# Side-chain replacements in a minibinder against a DUF192 protein

Target, a DUF192 domain-containing protein from Comamonadaceae: MHRIDAQVAADPVQRELGLMYRRYMPKNEGMLFVFERPTIQCFWMRNTVLPLTVAFVAEDGTIVQFADMEPLSNRSHCSRVAVRYVLEMHQGWFAQRGIREGMRIHGGPFDP

Starting binder, 65 residues: MEIRLKPFDEKFAYDDAKFYLLTLAGMKLTEEEIKEKYEKFKESFKKNGIKAILDFMDETEKELE

Here is the predicted structure of the unmutated complex.
């Protein structure tokens, strides 16, 4: 069983700031970005020094795509499909736990 | 896997941005300039919350151009 403790970034200022300047994040802590509706989401590592993996997540909690992002890079990593949720964790967090695309996240906004 | 949610931690965001101001941005500024920017940032945060961090970021990048 794997548990995630995620800060919520739901308003536009929170979403833009994200994990910028963050120097430390507990091993199982991350950030869940919540958008008002599903769209193609593009993420980057502007001013972000922690190496992160983003999971693009469907409304039912299904992980549809991963991207490993380089610290301080302005390169955009965009979802291939419209999604309403994006989860940032420490880079490698999912892979080290055998978590793959198609697996579901439970709890939070994903429980009906 | 299970997710638990908690609020966006604005205090940690402020503290980390402050550290950046006092260490990284200061390499290009005098002590007086750093103090002035810090006081301005502090007042902006009282008024606008974490938006002040984004404003500071934008101002700093503009000055480095």
């Amino acid at each position: 069983m794997h548990r995630i403790d995620a800060q919520v970034a739901a308003d536009p200022v929170q979403r833009e700031l994200g994990l910028m300047y963050r120097r430390y994040m507990p091993k199982n802590e991350g950030m869940l970005f919540v958008f008002e509706r599903p769209t193609i989401q593009c993420f980057w590592m502007r001013n972000t020094v922690l190496p992160l993996t983003v999971a693009f997540v469907a409304e039912d909690g299904t992980i549809v795509q991963f991207a490993d992002m380089e610290p301080l890079s302005n390169r955009s990593h965009c979802s291939r499909v419209a999604v309403r949720y994006v989860l940032e964790m420490h880079q490698g967090w999912f892979a080290q736990r055998g978590i793959r695309e198609g697996m579901r996240i439970h709890g939070g906004p994903f429980d009906p | 896997m299970e997710i638990r949610l908690k609020p966006f931690d604005e205090k940690f965001a402020y503290d980390d941005a402050k550290f950046y101001l006092l260490t990284l941005a200061g390499m290009k500024l005098t002590e007086e300039e750093i103090k002035e920017k810090y006081e301005k940032f502090k007042e902006s945060f009282k008024k606008n919350g974490i938006k002040a961090i984004l404003d500071f970021m934008d101002e700093t990048e503009k000055e480095l151009e």

The binder's N-terminal strand pairs with the target strand running from His2 to Val8. The following binder loop and helix 3 meet the target helix around Val13 and Leu17, while binder helices 1 and 3 reach target loops bearing Tyr21, Arg23, Arg46 and Asn47. All structures and binding effects described here are computed, not measured. Each variant is compared with the working design, the best one up to that point.

## The strand, the loop and the surroundings of the target helix

The first variant is Glu2→Tyr/Phe8→Leu. Binder Glu2 pairs through its backbone with target His2 and Ile4, and binder Phe8 nestles among target Val8, Ala9, Gln14, Leu17 and Met31. Following these replacements, the binder is predicted to bind more weakly. The tyrosine keeps the pairing and adds target His106 and Gly107, but the leucine retains only target Gln14 and Met31. An underfilled pocket is a plausible cause, though neither replacement is isolated.

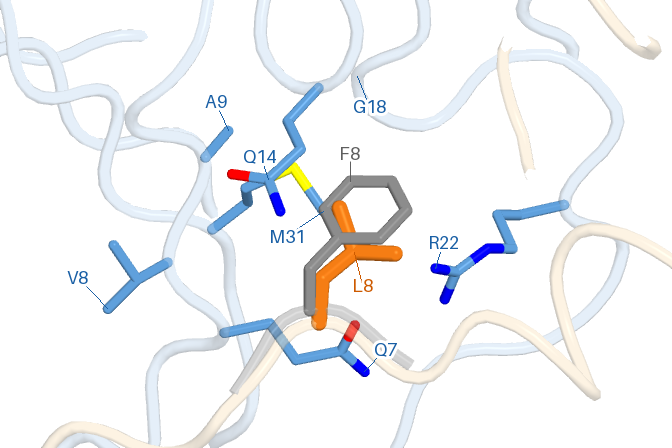
Phe8→Leu near target Val8, Ala9, Gln14 and Met31, with the old side chain gray, the new one orange and target residues blue. In every panel, a dashed line is a polar contact in that particular model; a bond that most other predictions lack is treated as absent in the text.

Asp15→Glu lengthens a helix 1 residue that grazes target Arg23. Computed affinity turns out higher, and the replacement is carried forward. The glutamate has no lasting target contact, so the contacts do not explain the gain.

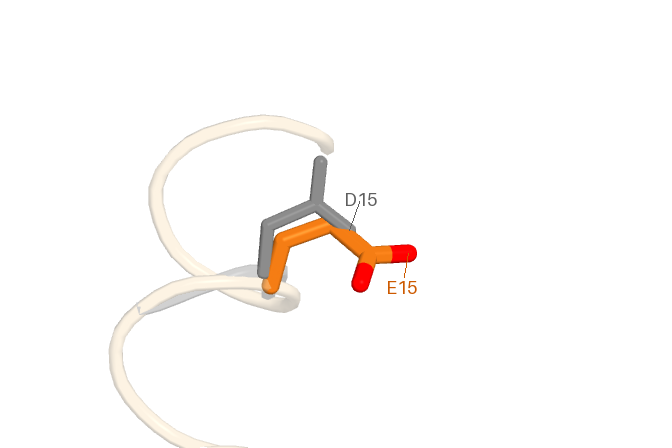
Asp15→Glu, with no target residue near enough to be drawn.

Ile50→Thr alters a helix 3 residue resting against target Val13, Gln14 and Leu17. Modelling suggests much poorer binding. The threonine reaches only target Val13, and binder Phe8 loses target Val8. A smaller, more polar side chain probably covers the target helix less well, at least in this version of the binder.

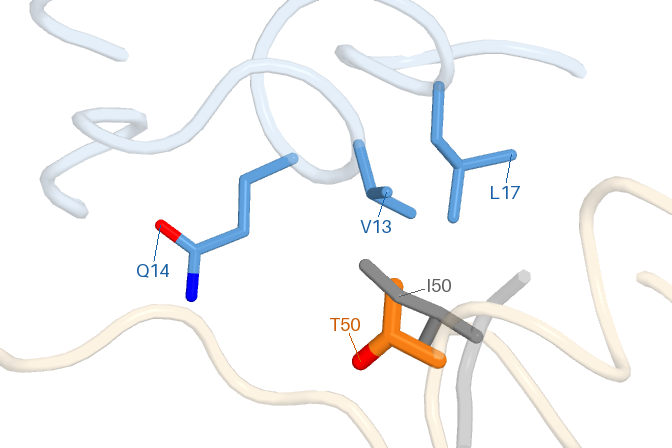
Ile50→Thr beside target Val13, Gln14 and Leu17.

Glu10→Leu removes a charge from a loop position at the edge of target Gln14. Under this replacement, predicted binding is far worse. The leucine finds no steady partner, while binder Phe8 loses target Val8 and binder Met57 loses target Arg46. The effect may be indirect, through a shift in the loop.

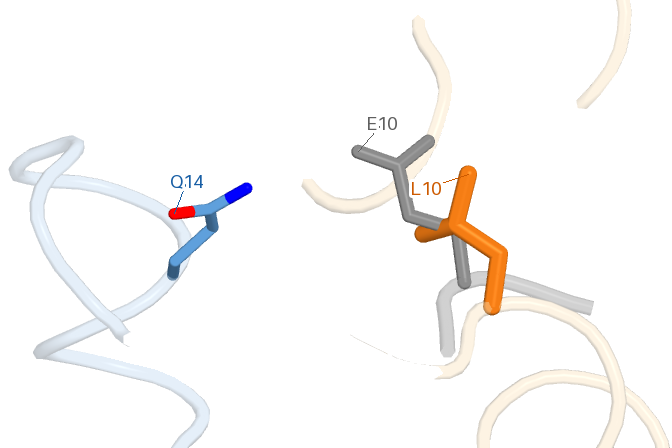
Glu10→Leu beside target Gln14.

## The N-terminal pocket, the strand and helix 1

Met1→Val shortens a residue lying among target His2, Ile4, Ile63, Ile99 and Ile105. Relative to the working design, the variant reduces modelled binding. The valine misses target His2 and Ile63, although binder Leu5 regains contact with target Leu32. Methionine's long, flexible chain seems to fit this largely nonpolar pocket better.

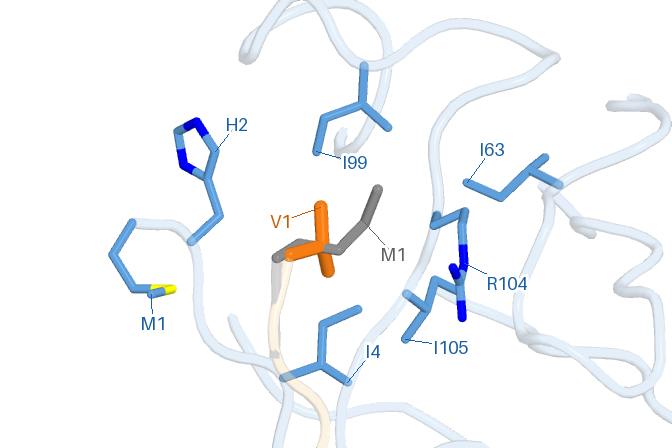
Met1→Val among target His2, Ile4, Ile63, Ile99 and Ile105.

Met1→Trp/Asp58→Tyr changes the same pocket residue along with an aspartate salt-bridged to target Arg46. This binder is expected to bind much more weakly. The tryptophan adds target Trp93 and Phe94 but loses the backbone hydrogen bond to target His106, and the tyrosine trades the salt bridge for a hydrogen bond to target Glu16. Bulk may displace the strand's end, although either replacement could be responsible.

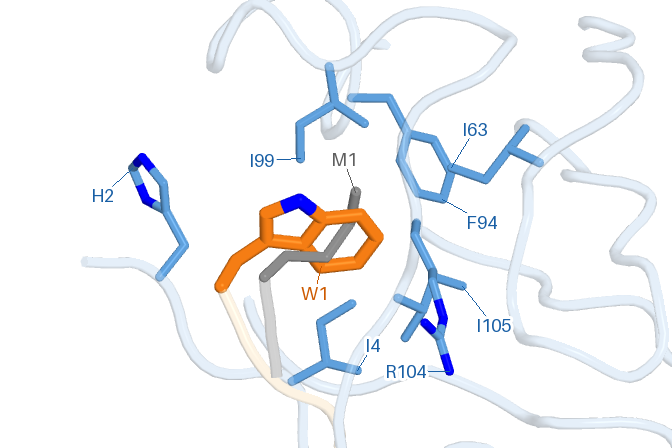
Met1→Trp among target His2, Ile4, Ile63, Phe94, Ile99 and Ile105.

Ala17→Ser adds a hydroxyl to a helix 1 residue touching target Tyr21. Predicted affinity turns out about the same, and alanine stays. The serine touches the same tyrosine, suggesting that either small side chain fits.

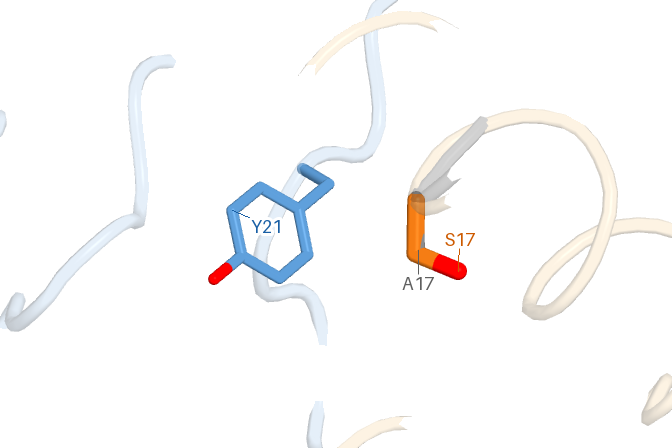
Ala17→Ser beside target Tyr21.

In Ile3→Lys/Pro7→Leu/Glu61→His, the isoleucine starts among target Ile4, Ala6, Leu32, Leu87, Ile105, Gly107 and Phe110. The proline skims target Gln7 and Val8, and the glutamate bonds to target Arg46 and Asn47. Calculation suggests essentially unchanged binding, and the variant is set aside. The lysine keeps target Ile105 and Phe110 and hydrogen-bonds to the target Gly107 backbone, the leucine stays peripheral, and the histidine has no steady partner. New contacts, including a backbone hydrogen bond from binder Asp9 to target Arg22, may offset the losses.

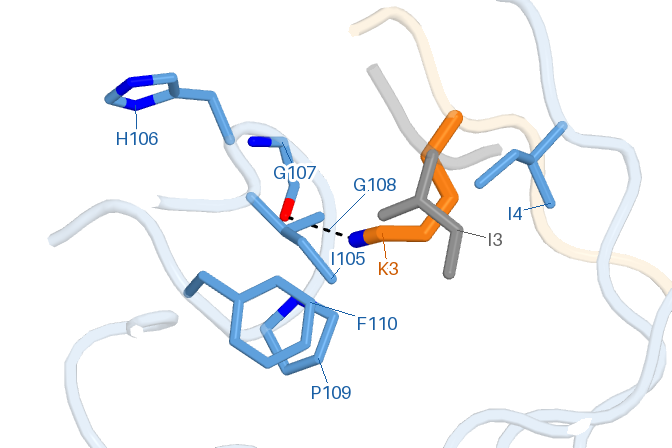
Ile3→Lys near target Ile4, Ile105, Gly107 and Phe110.

Lys6→Ala/Phe8→Glu/Phe19→Val replaces a strand lysine salt-bridged to target Glu29, the ring beside target Val8 and Met31, and another ring lying against target Arg23. Under these replacements, predicted binding is far worse. The variant cannot be placed reliably on the target, so its contacts are unknown. A charge in the mostly nonpolar pocket of binder Phe8 is one possible cause.

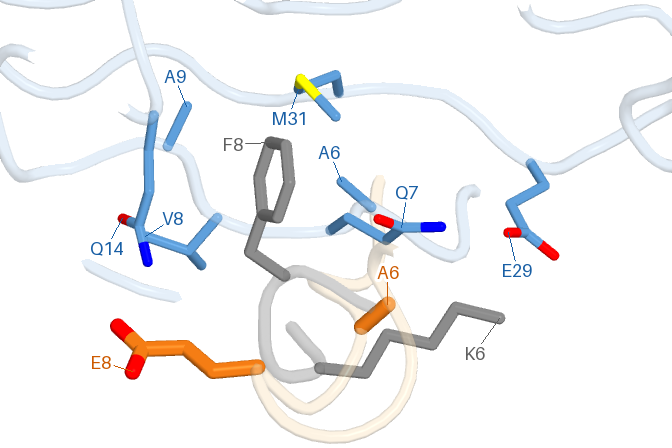
Phe8→Glu and Lys6→Ala, overlaid on the earlier design's pose, near target Gln7, Val8, Gln14, Glu29 and Met31.

## The helices and the target loops around Tyr21 and Asn47

In Ala13→Thr/Met57→Gln/Asp58→Asn, the original alanine brushes target Leu17 and Arg22, the methionine lies against target Met20, Tyr21 and Arg46, and the aspartate pairs with that same Arg46. The variant greatly improves modelled binding and becomes the working design. The glutamine hydrogen-bonds to target Tyr21 and Asn47, while the other two new residues lack steady contacts. Binder Phe12 shifts from target Arg22 to Tyr21, and binder Phe19 gains target Val49. The interface may have resettled, but no single replacement can be credited.

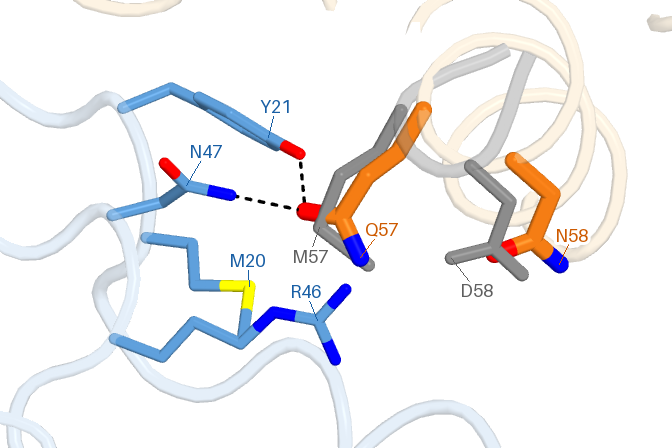
Met57→Gln and Asp58→Asn near target Met20, Tyr21, Arg46 and Asn47.

Glu15→Asp/Leu24→Ile/Ile50→Thr changes a glutamate now grazing target Arg23, a leucine touching target Tyr21, Asn47 and Leu72, and the isoleucine on the target helix. The binder is predicted to bind about as strongly as before, and the variant is not kept. Binder Ile24 meets target Asn47 and Val49, and the threonine again reaches only target Val13. Its earlier penalty thus seems to depend on context, perhaps being offset here by a new backbone hydrogen bond from binder Lys11 to target Tyr21.

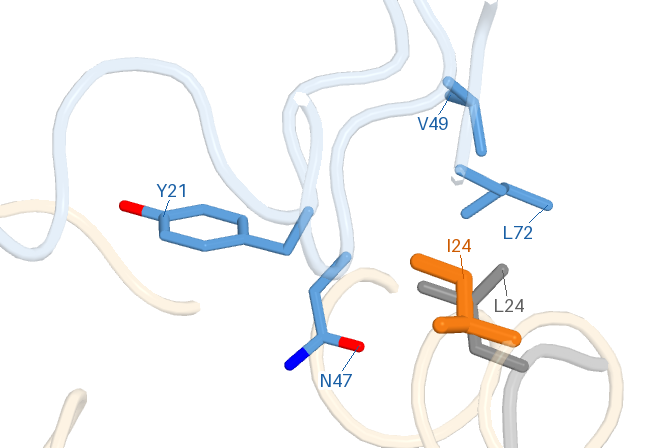
Leu24→Ile near target Tyr21, Asn47, Val49 and Leu72.

Leu24→Ile is next made alone, starting from the same leucine contacts. Computed affinity turns out essentially unchanged, so leucine stays. The isoleucine again exchanges target Tyr21 and Leu72 for Val49. Target Tyr21 gains binder Lys11 and Asp16 as partners but loses binder Tyr20 and its hydrogen bond with binder Gln57, apparently an even trade.

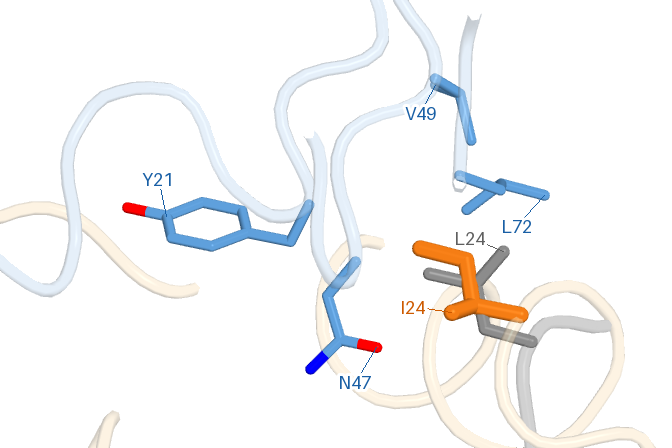
Leu24→Ile alone, beside target Tyr21, Asn47, Val49 and Leu72.

Leu24→Ile/Gln57→Met repeats that change and also replaces the glutamine hydrogen-bonded to target Tyr21 and Asn47. Modelling suggests better binding, and both replacements are carried forward. The isoleucine sits as before, and the methionine lies against target Met20, Tyr21 and Asn47. Since Leu24→Ile alone is neutral, methionine probably supplies the gain in this setting, through nonpolar contact with the target loop.

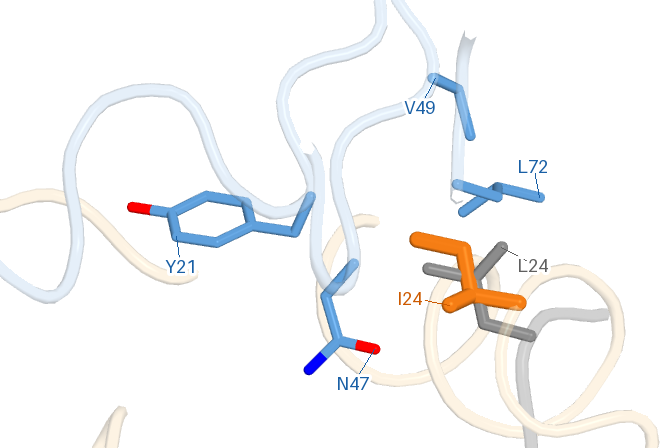
Leu24→Ile in the double variant, with target Tyr21, Asn47, Val49 and Leu72.

## Nonpolar contacts and their charged rim

Met1→Tyr/Asp16→Ser changes the N-terminal pocket residue and an aspartate that touches target Tyr21 and forms a salt bridge with target Arg23. Under this pair, predicted binding is far worse. The tyrosine keeps its backbone hydrogen bond but loses target Ile4, Ile63 and Ile105, and the serine retains only target Tyr21. Poor pocket fit, the lost charge pair or both may be responsible.

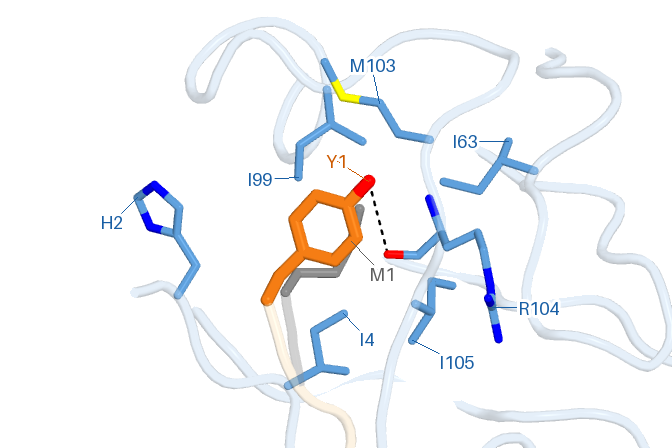
Met1→Tyr among target His2, Ile4, Ile63, Ile99 and Ile105.

Ile24→His/Leu54→Asn replaces an isoleucine touching target Asn47 and Val49 and a leucine covering target Val13, Glu16 and Leu17. The variant sharply reduces modelled binding. The histidine swaps target Val49 for Leu72, and the asparagine hydrogen-bonds to target Glu16 but loses target Val13. The new polar bond probably cannot repay the lost nonpolar contact, though the two effects are not separated.

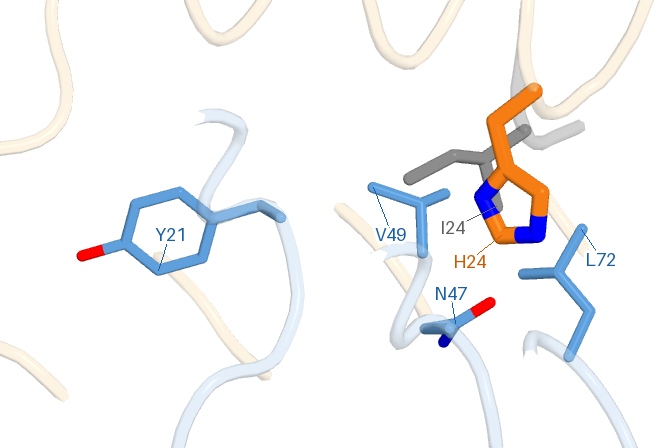
Ile24→His near target Tyr21, Asn47, Val49 and Leu72.

Glu15→Asp/Asn58→Asp alters the glutamate on the fringe of target Arg23 and an asparagine now hydrogen-bonded to target Arg46. The binder is expected to bind about as strongly as before, and the working design stands. Binder Asp15 remains marginal, and binder Asp58 restores the salt bridge to target Arg46. That charge pair may offer little over a neutral hydrogen bond.

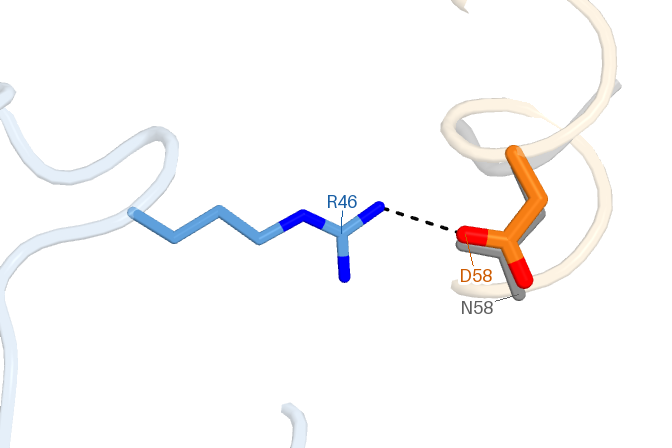
Asn58→Asp beside target Arg46.

Ile3→Asn/Lys6→Phe/Phe12→Met changes the isoleucine lodged near target Leu32 and Phe110, the lysine paired with target Glu29, and a ring against target Tyr21. Predicted affinity turns out much lower. The asparagine touches only target Ile4 and loses the backbone bonds to target His106 and Gly108. The new phenylalanine keeps strand pairing without the salt bridge, and the methionine still meets target Tyr21. Asparagine may lack the aliphatic reach that lysine offered at binder position 3, but its share of the loss is unknown.

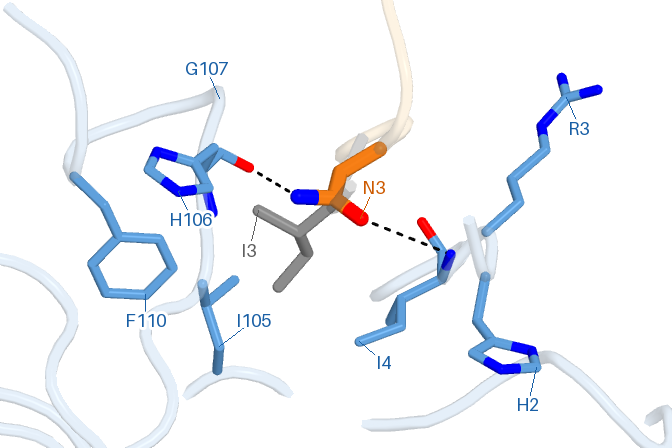
Ile3→Asn near target Ile4, Ile105, His106, Gly107 and Phe110.

## The interface as a whole

The best design carries Ala13→Thr/Asp15→Glu/Leu24→Ile/Asp58→Asn and is predicted to bind far better than the starting binder, with a confidently modelled interface.

Final sequence: MEIRLKPFDEKFTYEDAKFYLLTIAGMKLTEEEIKEKYEKFKESFKKNGIKAILDFMNETEKELE

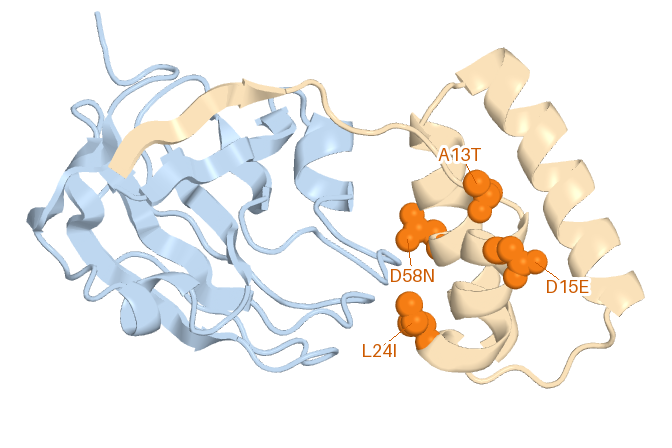
The final complex, with the target pale blue, the binder pale orange and side chains that differ from the start shown as orange spheres.

The predictions favor a binder strand paired with the target's and anchored by flexible, nonpolar Met1, with aromatic Phe8 just beyond it. Binder position 3 appears to need aliphatic bulk, supplied by isoleucine or, in one combination, lysine. On helix 3, they favor nonpolar Ile50, Leu54 and Met57 over the target surface from Val13 to Tyr21, alongside the untested binder Ile53. Leucine or isoleucine suits binder position 24.

Around this core, binder Lys6, Asp16 and Glu61 complement target Glu29, Arg23 and Arg46, although none of these pairs is tested alone. Binder position 58 seems to accept asparagine or aspartate, and position 17 alanine or serine. Binder Glu15 helps in one setting and Thr13 arrives in a favorable combination, neither with contacts that explain a gain.

The predictions disfavor valine at binder position 1, leucine at 10 and, depending on context, threonine at 50. On evidence from combined replacements only, they also argue against aromatic rings at binder position 1, removing the ring at 8, asparagine at 3 or 54, histidine at 24, and losing the charge at 6 or 16.